How do you grip a surface that is greasy in one spot and negatively charged right beside it? That is the problem posed by this site on a GAF domain-containing protein from Lapidilactobacillus. Hydrophobic side chains on its helices lie next to an acidic loop, and a binder has to cover them without stranding the nearby charges away from water.

The target sequence: MDEIILQQFDEIFSDPEYQTDNAVAILANSSALINQLVPDLNWAGFYLWHQEKQQLELGPFQGKIACSTIASATGVCGTAYAEQRPVRVANVHEFAGHIACDAATDSELVIPLTFGDQRIGVLDLDSPKLDRFSERDQTILVQLAAKIATLLTRTASTPNLTHD

The starting design, a 70-residue minibinder: QYVDYDAFSDWDKFLFELLLKRVRREIRAAAEAAGIDRSDEAIADEAERFLYSLTVEEVWNLIAGKSVDQ

Predicted starting complex, target first:
Amino acid sequence: MDEIILQQFDEIFSDPEYQTDNAVAILANSSALINQLVPDLNWAGFYLWHQEKQQLELGPFQGKIACSTIASATGVCGTAYAEQRPVRVANVHEFAGHIACDAATDSELVIPLTFGDQRIGVLDLDSPKLDRFSERDQTILVQLAAKIATLLTRTASTPNLTHD
Amino acid sequence: QYVDYDAFSDWDKFLFELLLKRVRREIRAAAEAAGIDRSDEAIADEAERFLYSLTVEEVWNLIAGKSVDQ
């Protein structure tokens, strides 16, 4: 994928109309940006960590109806969050413990949404194509996730949707 | 080659509008630093003249943050 998504993200979120401390707005517009610029996705969005319930909960997204919650350390999203590293799955049907929220999904990329020691949740991308996500795609989307996490945590007084 | 707004995709139109707003803010900041009072219309006209004088490649370089004399 083209690195221009990183610069376009910055142009959008530096504009006064899109600068906000509203985490829902940041995540919703980030989901819209990803869905617009990354071809062949059937779902793009976020799961947010709920510290008290010890589970991931559905955040803003683009795509069809999704699972409301993901139990700790389960599925691709739970594994990526628990291990704090990207998980790139070429074929979800071969992933032990895969949670099939959308039967159309054949490949998945999940990236932790983390700033320092603040583990916010995950960025989750699904595709109906096998092996949709390259190592280059992962490298670029890791940088994008870091930018999103920075926006979500840039002030100490800003309420976060997640807490570790 | 040159900017043709009506030929842009909806996404490129959206980005171009964001860039136009940024250029207006930069022109206003420069006028304020110089103590010059400029109308919103004059600032908008200057920003449009600047961006429409560029090639499409030059416009996207400005969004990418590349520093050229344009």
């Amino acid at each position: 994928m083209d690195e221009i998504i990183l610069q376009q993200f910055d142009e959008i979120f530096s504009d006064p109309e899109y600068q906000t401390d509203n985490a829902v707005a940041i995540l919703a517009n980030s989901s819209a940006l990803i869905n617009q610029l990354v071809p062949d996705l059937n779902w793009a969005g976020f799961y947010l960590w709920h510290q008290e319930k010890q589970q991931l909960e559905l955040g803003p997204f683009q795509g069809k109806i999704a699972c409301s919650t993901i139990a700790s350390a389960t599925g691709v999203c739970g594994t990526a969050y628990a291990e704090q590293r990207p998980v790139r799955v070429a074929n979800v049907h071969e992933f032990a413990g895969h949670i099939a929220c959308d039967a159309a999904t054949d490949s998945e990329l999940v990236i932790p949404l983390t700033f320092g020691d603040q583990r916010i949740g995950v960025l989750d991308l699904d595709s109906p194509k096998l092996d949709r996500f390259s190592e280059r795609d992962q490298t670029i989307l890791v940088q994008l996730a870091a930018k999103i996490a920075t926006l979500l945590t840039r002030t100490a007084s800003t309420p976060n949707l997640t807490h570790d | 080659q040159y900017v043709d707004y009506d030929a842009f995709s909806d996404w490129d139109k959206f980005l171009f509008e964001l860039l136009l707003k940024r250029v207006r803010r930069e022109i206003r900041a420069a006028a304020e630093a110089a103590g010059i009072d400029r109308s919103d219309e004059a600032i908008a006209d200057e920003a449009e003249r600047f961006l429409y004088s560029l090639t499409v490649e030059e416009v996207w370089n400005l969004i990418a943050g590349k520093s050229v004399d344009q």

Every structure and outcome here is computed, with no affinity measurements behind it.

At the start, the binder's first helix lays W11, F14, L15 and L18 against the area around target I12, while its K21, R22 and R25 form salt bridges with target E11, D15 and E17. Each variant is built from, and compared with, the parent sequence, meaning the best design so far.

## Variant 1: L15->M

The predicted effect of L15->M on target engagement is a large improvement. The leucine packs only against target Q8, whereas methionine also reaches E11 and I12. Its longer, unbranched chain probably bends along the target helix and covers surface that leucine misses. This variant becomes the parent sequence.

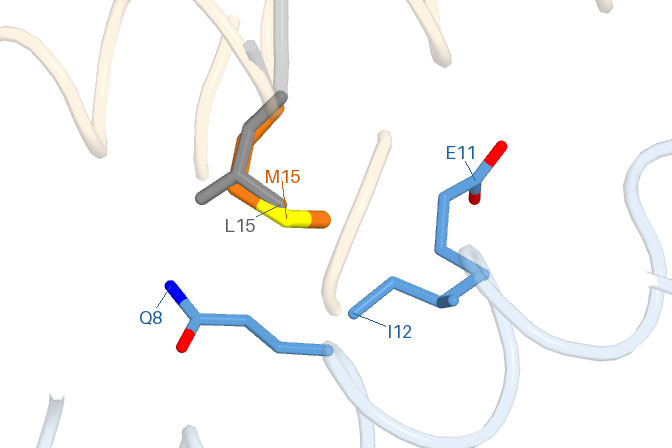
L15->M beside target Q8, E11 and I12, with the old side chain in gray, the new one in orange and target residues in blue. Here and below, any dashes link polar atoms that lie close in one sampled model; the text follows the consensus of the predictions, so the two can differ.

## Variant 2: F14->H/L18->A/R25->F

With F14->H/L18->A/R25->F, the variant is predicted to bind far more weakly than the parent sequence, and it has no reliable placement on the target. Binder F14 and L18 normally share target I12 and Y18, while R25 pairs with D15. Hydrophobic cover and a salt bridge are given up together, so either could be responsible.

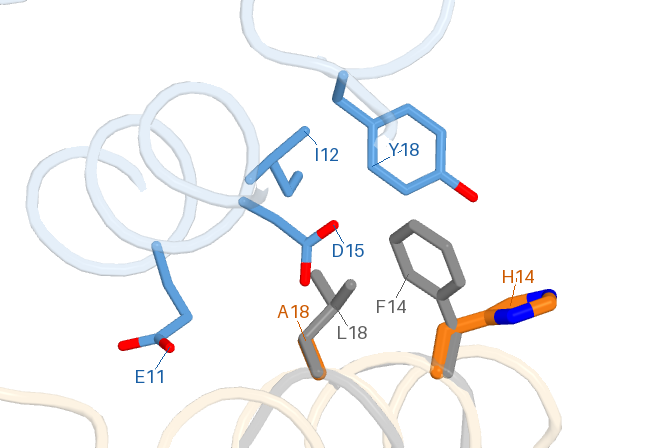
L18->A and F14->H overlaid on the parent's pose, with target E11, I12, D15 and Y18.

## Variant 3: W11->M/R22->A/R25->H

For the binder carrying W11->M/R22->A/R25->H, modelled association is strongly disfavored, and the docking is uncertain. Methionine lacks the broad ring with which binder W11 spans target I12, L33, Q36 and L37, and it cannot donate a hydrogen bond to Q8. Alanine and a mostly neutral histidine are also unlikely to replace the arginines' salt bridges.

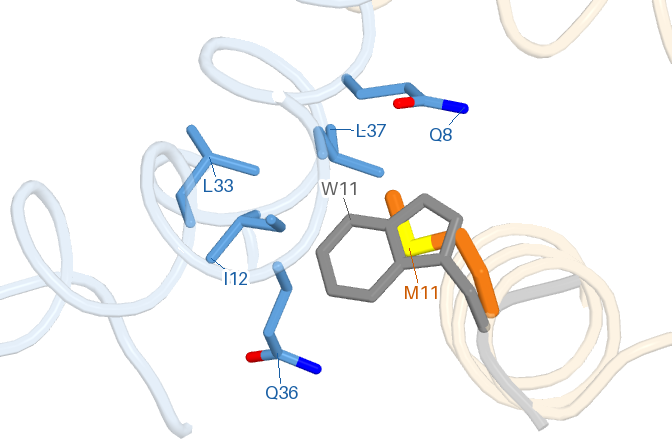
W11->M superimposed on the parent's pose, near target Q8, I12, L33, Q36 and L37.

## Variant 4: L18->Y/R22->K/R25->Q

The model estimates that L18->Y/R22->K/R25->Q greatly diminishes binding, leaving no trustworthy geometry. Tyrosine may be too bulky or polar for the place binder L18 occupies among target E11, I12, D15 and Y18. Lysine keeps the charge at binder position 22, but glutamine removes the one at 25 that faces target D15.

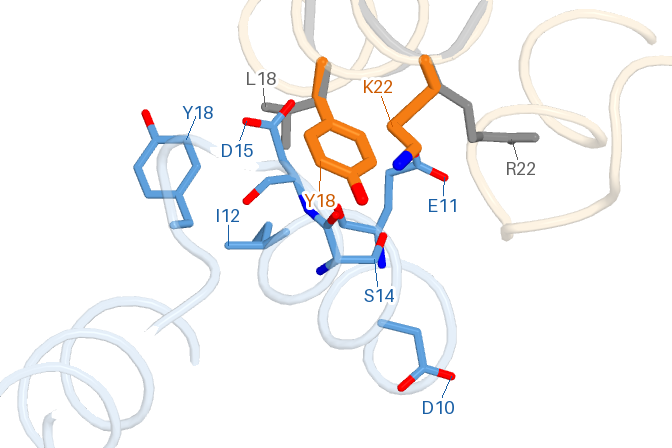
L18->Y and R22->K laid onto the parent's pose, with target D10, E11, I12, S14, D15 and Y18.

## Variant 5: L19->I

The computed verdict on L19->I is essentially unchanged binding. Leucine and isoleucine both just graze target E11, so moving the branch point seems to matter little at this edge of the interface. The parent sequence keeps its leucine.

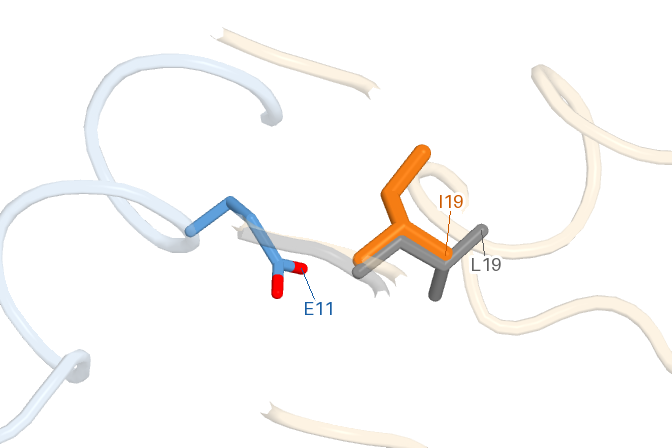
L19->I next to target E11.

## Variant 6: F14->N/R22->K/A64->V

When F14->N/R22->K/A64->V is introduced, the predicted complex is much weaker and its arrangement unclear. A small, polar asparagine is a poor stand-in for the ring that rests on target I12 and Y18. That is a plausible cause, though the lysine facing target E11 or the extra bulk near Q7 could contribute.

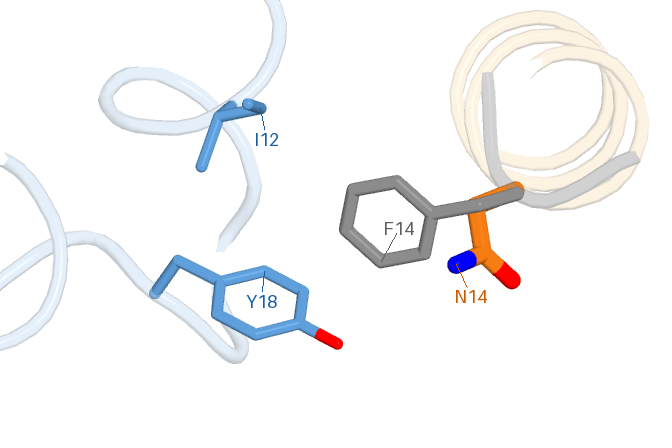
F14->N overlaid on the parent's pose, with target I12 and Y18.

## Variant 7: F14->D/M15->E/R25->K

The effect of F14->D/M15->E/R25->K on predicted engagement is a steep reduction, with no dependable binding mode. Carboxylates replace side chains that cover target I12. They are costly to bury and probably repelled by target E11 and D15, and against that background the milder swap of arginine for lysine can't be judged.

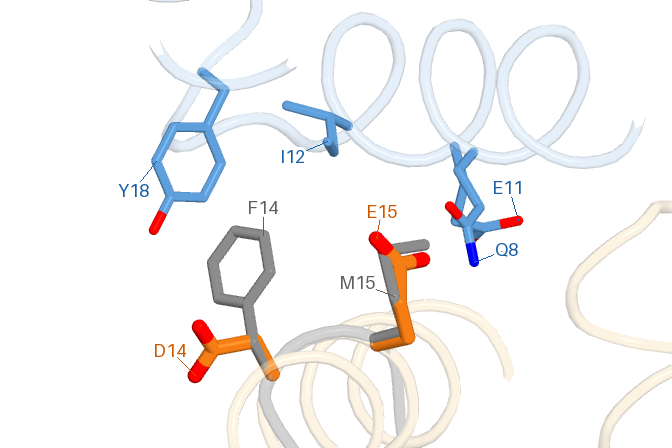
M15->E and F14->D set onto the parent's pose, near target Q8, E11, I12 and Y18.

## Variant 8: W11->N/M15->V/L18->H

Set against the parent sequence, the W11->N/M15->V/L18->H variant is expected to bind far more weakly, and the model cannot place it with confidence. All the original side chains touch target I12, and each becomes smaller or more polar. Much of the binder's hydrophobic face is probably lost.

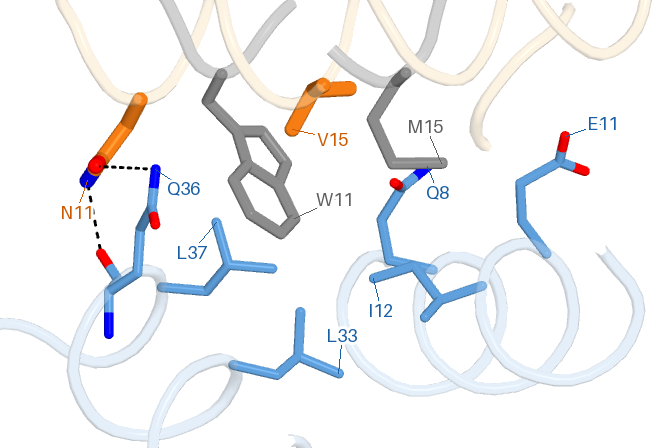
W11->N and M15->V with target Q8, E11, I12, L33, Q36 and L37.

## Variant 9: W11->V

For the binder carrying W11->V, predicted association is heavily disfavored, and no convincing pose remains. Here a single replacement is enough. Valine is hydrophobic, but it is presumably too short to stretch from target I12 to L33, Q36 and L37, and it has no ring NH to offer Q8.

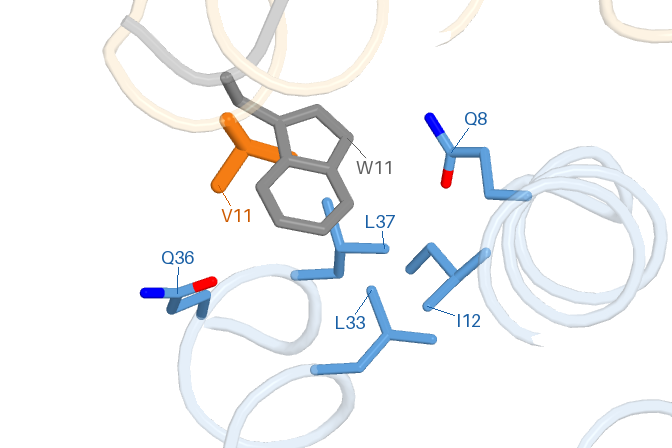
W11->V facing target Q8, I12, L33, Q36 and L37.

## Variant 10: K21->N

By the model's estimate, K21->N diminishes binding. The lysine forms salt bridges with target D15 and E17, while asparagine manages only a hydrogen bond to D15. A short, neutral amide seems to serve this acidic loop less well than a long, positive side chain.

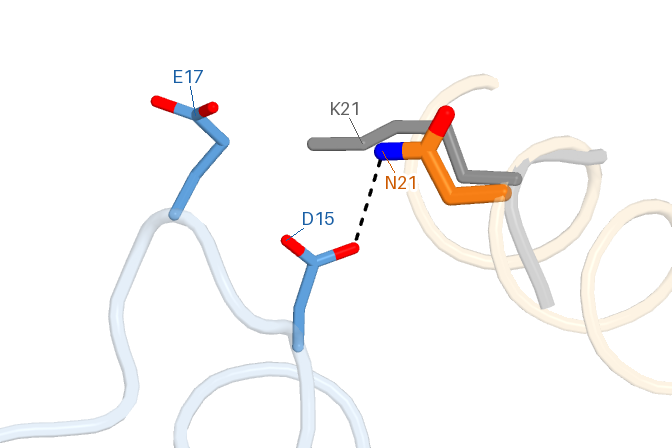
K21->N beside target D15 and E17.

## Variant 11: N61->D

The predicted verdict on N61->D is about the same binding. Neither residue makes lasting contact with the target from this spot on the binder's third helix, which likely explains why a negative charge is tolerated. The replacement is not kept.

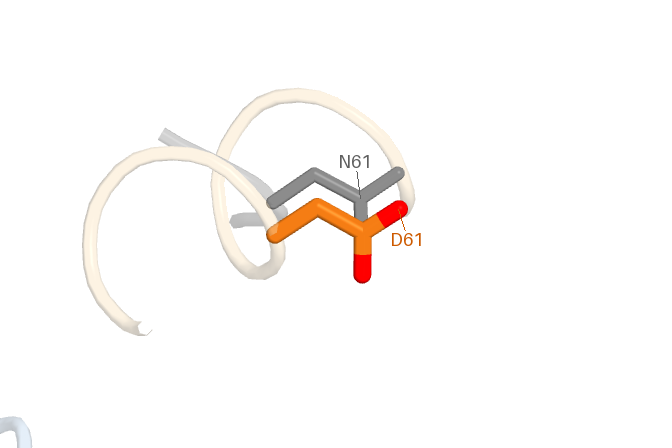
N61->D, with no target residue close enough to be drawn.

## Variant 12: K21->R/R22->E/A64->Q

Once K21->R/R22->E/A64->Q is introduced, the modelled complex is far weaker, with no well-defined orientation. Binder position 21 stays positive, and 64 only skims target Q7 in the parent sequence. The likeliest culprit is the charge reversal at 22, which would turn a salt bridge with target E11 into a repulsion.

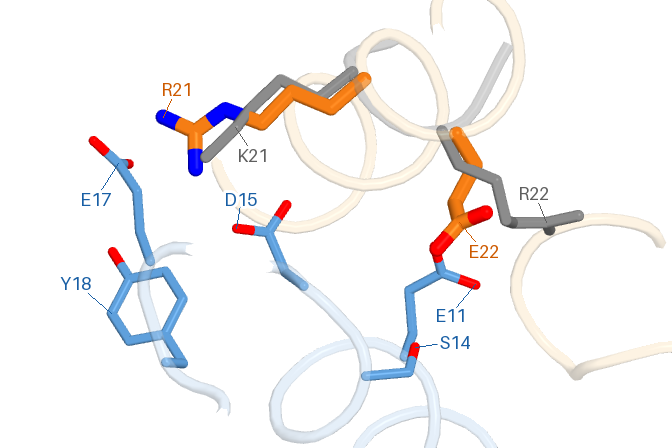
K21->R and R22->E overlaid on the parent's pose, with target E11, S14, D15, E17 and Y18.

## Variant 13: R22->W

The computed effect of R22->W on engagement is a large reduction, and the binder's placement becomes doubtful. Arginine both lies against target E11 and pairs with its carboxylate. Tryptophan offers plenty of surface but no charge, and its rigid ring may fit badly too.

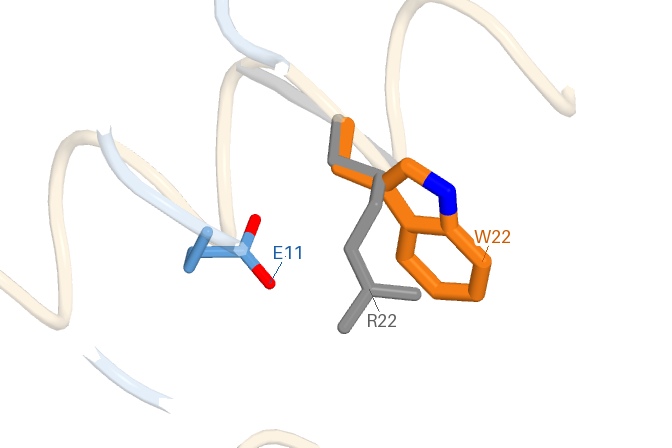
R22->W superimposed on the parent's pose, beside target E11.

## Variant 14: L19->I/K21->R/I63->M

The L19->I/K21->R/I63->M variant is predicted to bind tighter than the parent sequence. On the binder's third helix, I63 touches only target Q7, while methionine extends to I4, Q8 and E11 as well. Binder I19 now packs properly against target E11, and R21 keeps the salt bridge to D15 but only leans on E17.

The methionine's wider reach is an appealing explanation, especially as L19->I alone made little difference, but this variant doesn't isolate it. All three replacements go forward in the new parent sequence.

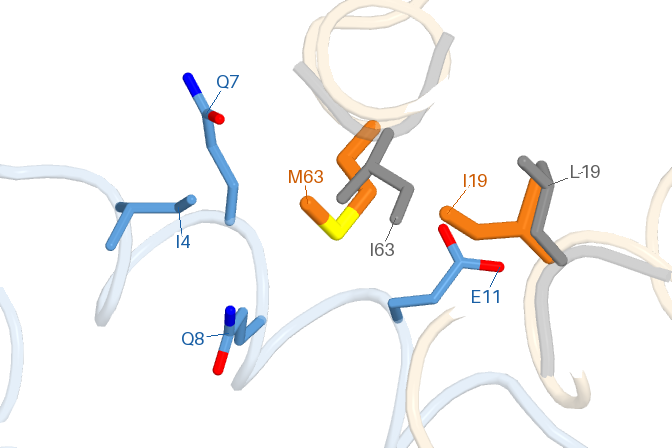
I63->M and L19->I with target I4, Q7, Q8 and E11.

## Variant 15: M15->Y

For the binder carrying M15->Y, computed association is strongly disfavored. Tyrosine still touches target Q8 and E11 but misses I12. Other contacts suffer too: binder W11 loses its hydrogen bond to target Q8 and its packing on I12, and binder M63 loses target I4. The stiff ring appears to push the neighboring side chains out of position.

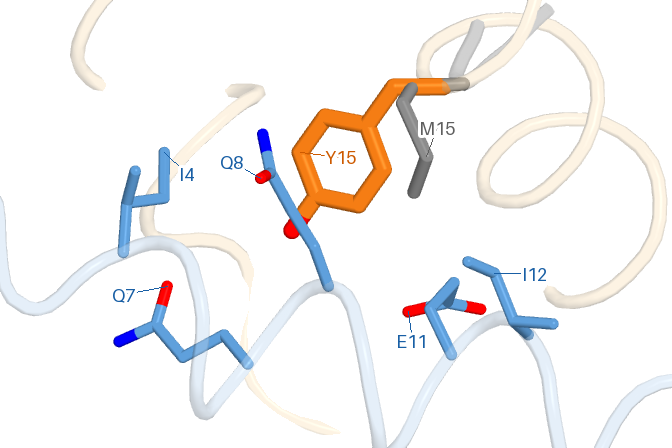
M15->Y among target I4, Q7, Q8, E11 and I12.

## Variant 16: M15->I/F50->Y/M63->I

The model estimates that M15->I/F50->Y/M63->I reduces binding. Binder I15 retains target Q8 and I12 but drops E11, and I63 retreats to Q7 alone. Position 50, on the binder's second helix, has no stable target contact either way. Shorter, branched side chains seem to cover less of the target helix, though the loss can't be divided among the replacements.

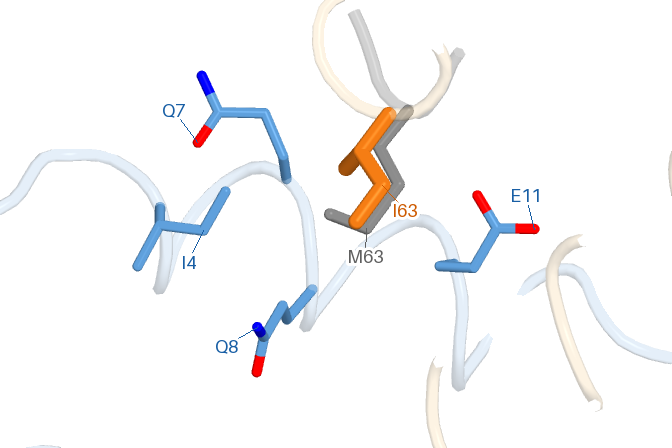
M63->I near target I4, Q7, Q8 and E11.

## Variant 17: L18->Q

The modelled verdict on L18->Q is sharply reduced binding, without a credible docked structure. Glutamine is close to leucine in size, so polarity is the probable problem. Although target E11 and D15 flank this position, the leucine also sits on I12 and Y18, where an amide would likely shed water for little return.

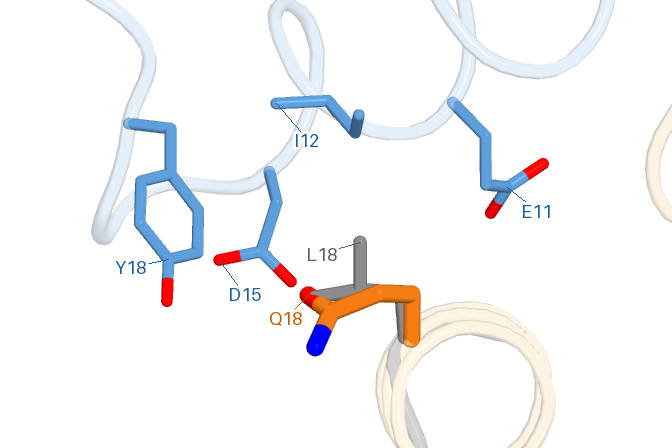
L18->Q laid onto the parent's pose, with target E11, I12, D15 and Y18.

## Variant 18: R22->K

When R22->K is introduced, the predicted complex is weaker. Lysine preserves both the packing and the salt bridge with target E11, and binder W11 even gains packing against Q8, so the contacts don't explain the drop. Arginine's broad guanidinium group may simply pair better with the carboxylate.

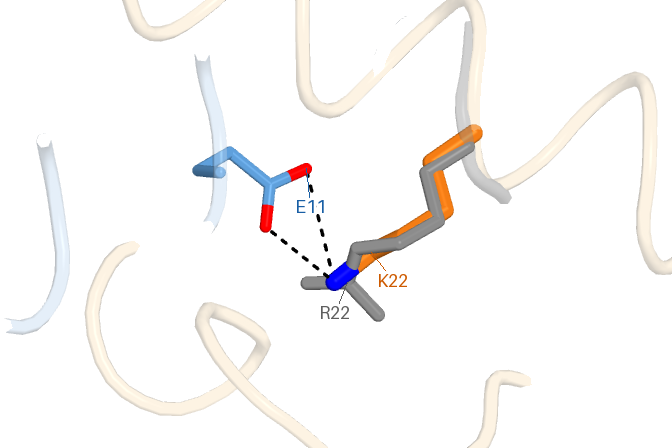
R22->K facing target E11.

## Variant 19: M15->A/L18->P/R22->T

The predicted effect of M15->A/L18->P/R22->T on engagement is a severe reduction, and the pose is unresolved. Alanine gives up methionine's reach across target Q8, E11 and I12, and threonine cannot form a salt bridge with E11. Proline may also kink the binder's first helix in the middle of the interface.

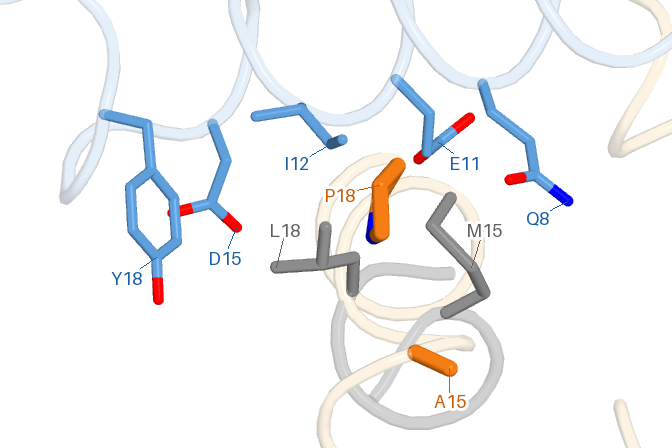
L18->P and M15->A overlaid on the parent's pose, with target Q8, E11, I12, D15 and Y18.

## What this target wants

The best design overall is variant 14, which differs from the start by L15->M/L19->I/K21->R/I63->M. It is predicted to bind far better than the starting design, and its interface is modelled with confidence.

Its sequence: QYVDYDAFSDWDKFMFELILRRVRREIRAAAEAAGIDRSDEAIADEAERFLYSLTVEEVWNLMAGKSVDQ

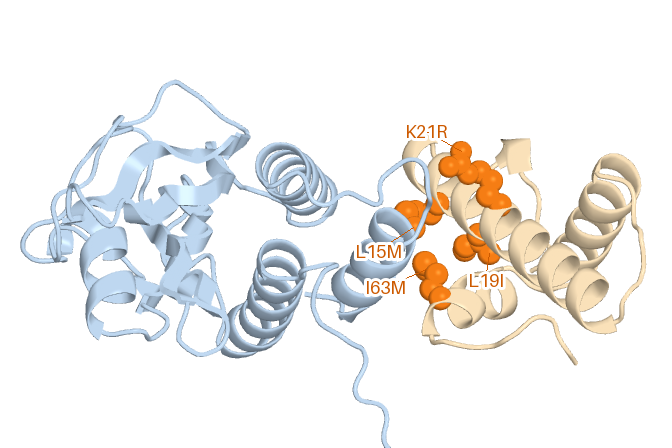
The whole final complex, with the target in pale blue, the binder in pale orange and the side chains that differ from the start as orange spheres.

The predictions favor a hydrophobic face centered on target I12. On the binder, that means tryptophan at 11 to reach target L33 and L37 and hydrogen-bond to Q8, flexible methionine at 15, and leucine at 18. Binder F14 completes the cover over target I12 and Y18, although it was only ever replaced alongside other residues. Binder M63 extends the interface toward target I4 and I19 adds packing on E11, but their benefit appears only as part of a combination.

Beside that face, the predictions favor long, positive side chains: arginine at binder position 22 for target E11, and arginine or lysine at 21 for the acidic loop. Binder R25 also pairs with target D15, though it was never tested alone.

The changes to avoid, by these predictions, are shrinking binder W11, putting a bulky ring at 15, making the hydrophobic face polar or acidic, and removing the positive charge at 21 or 22. At 22, even lysine is predicted to fall short of arginine.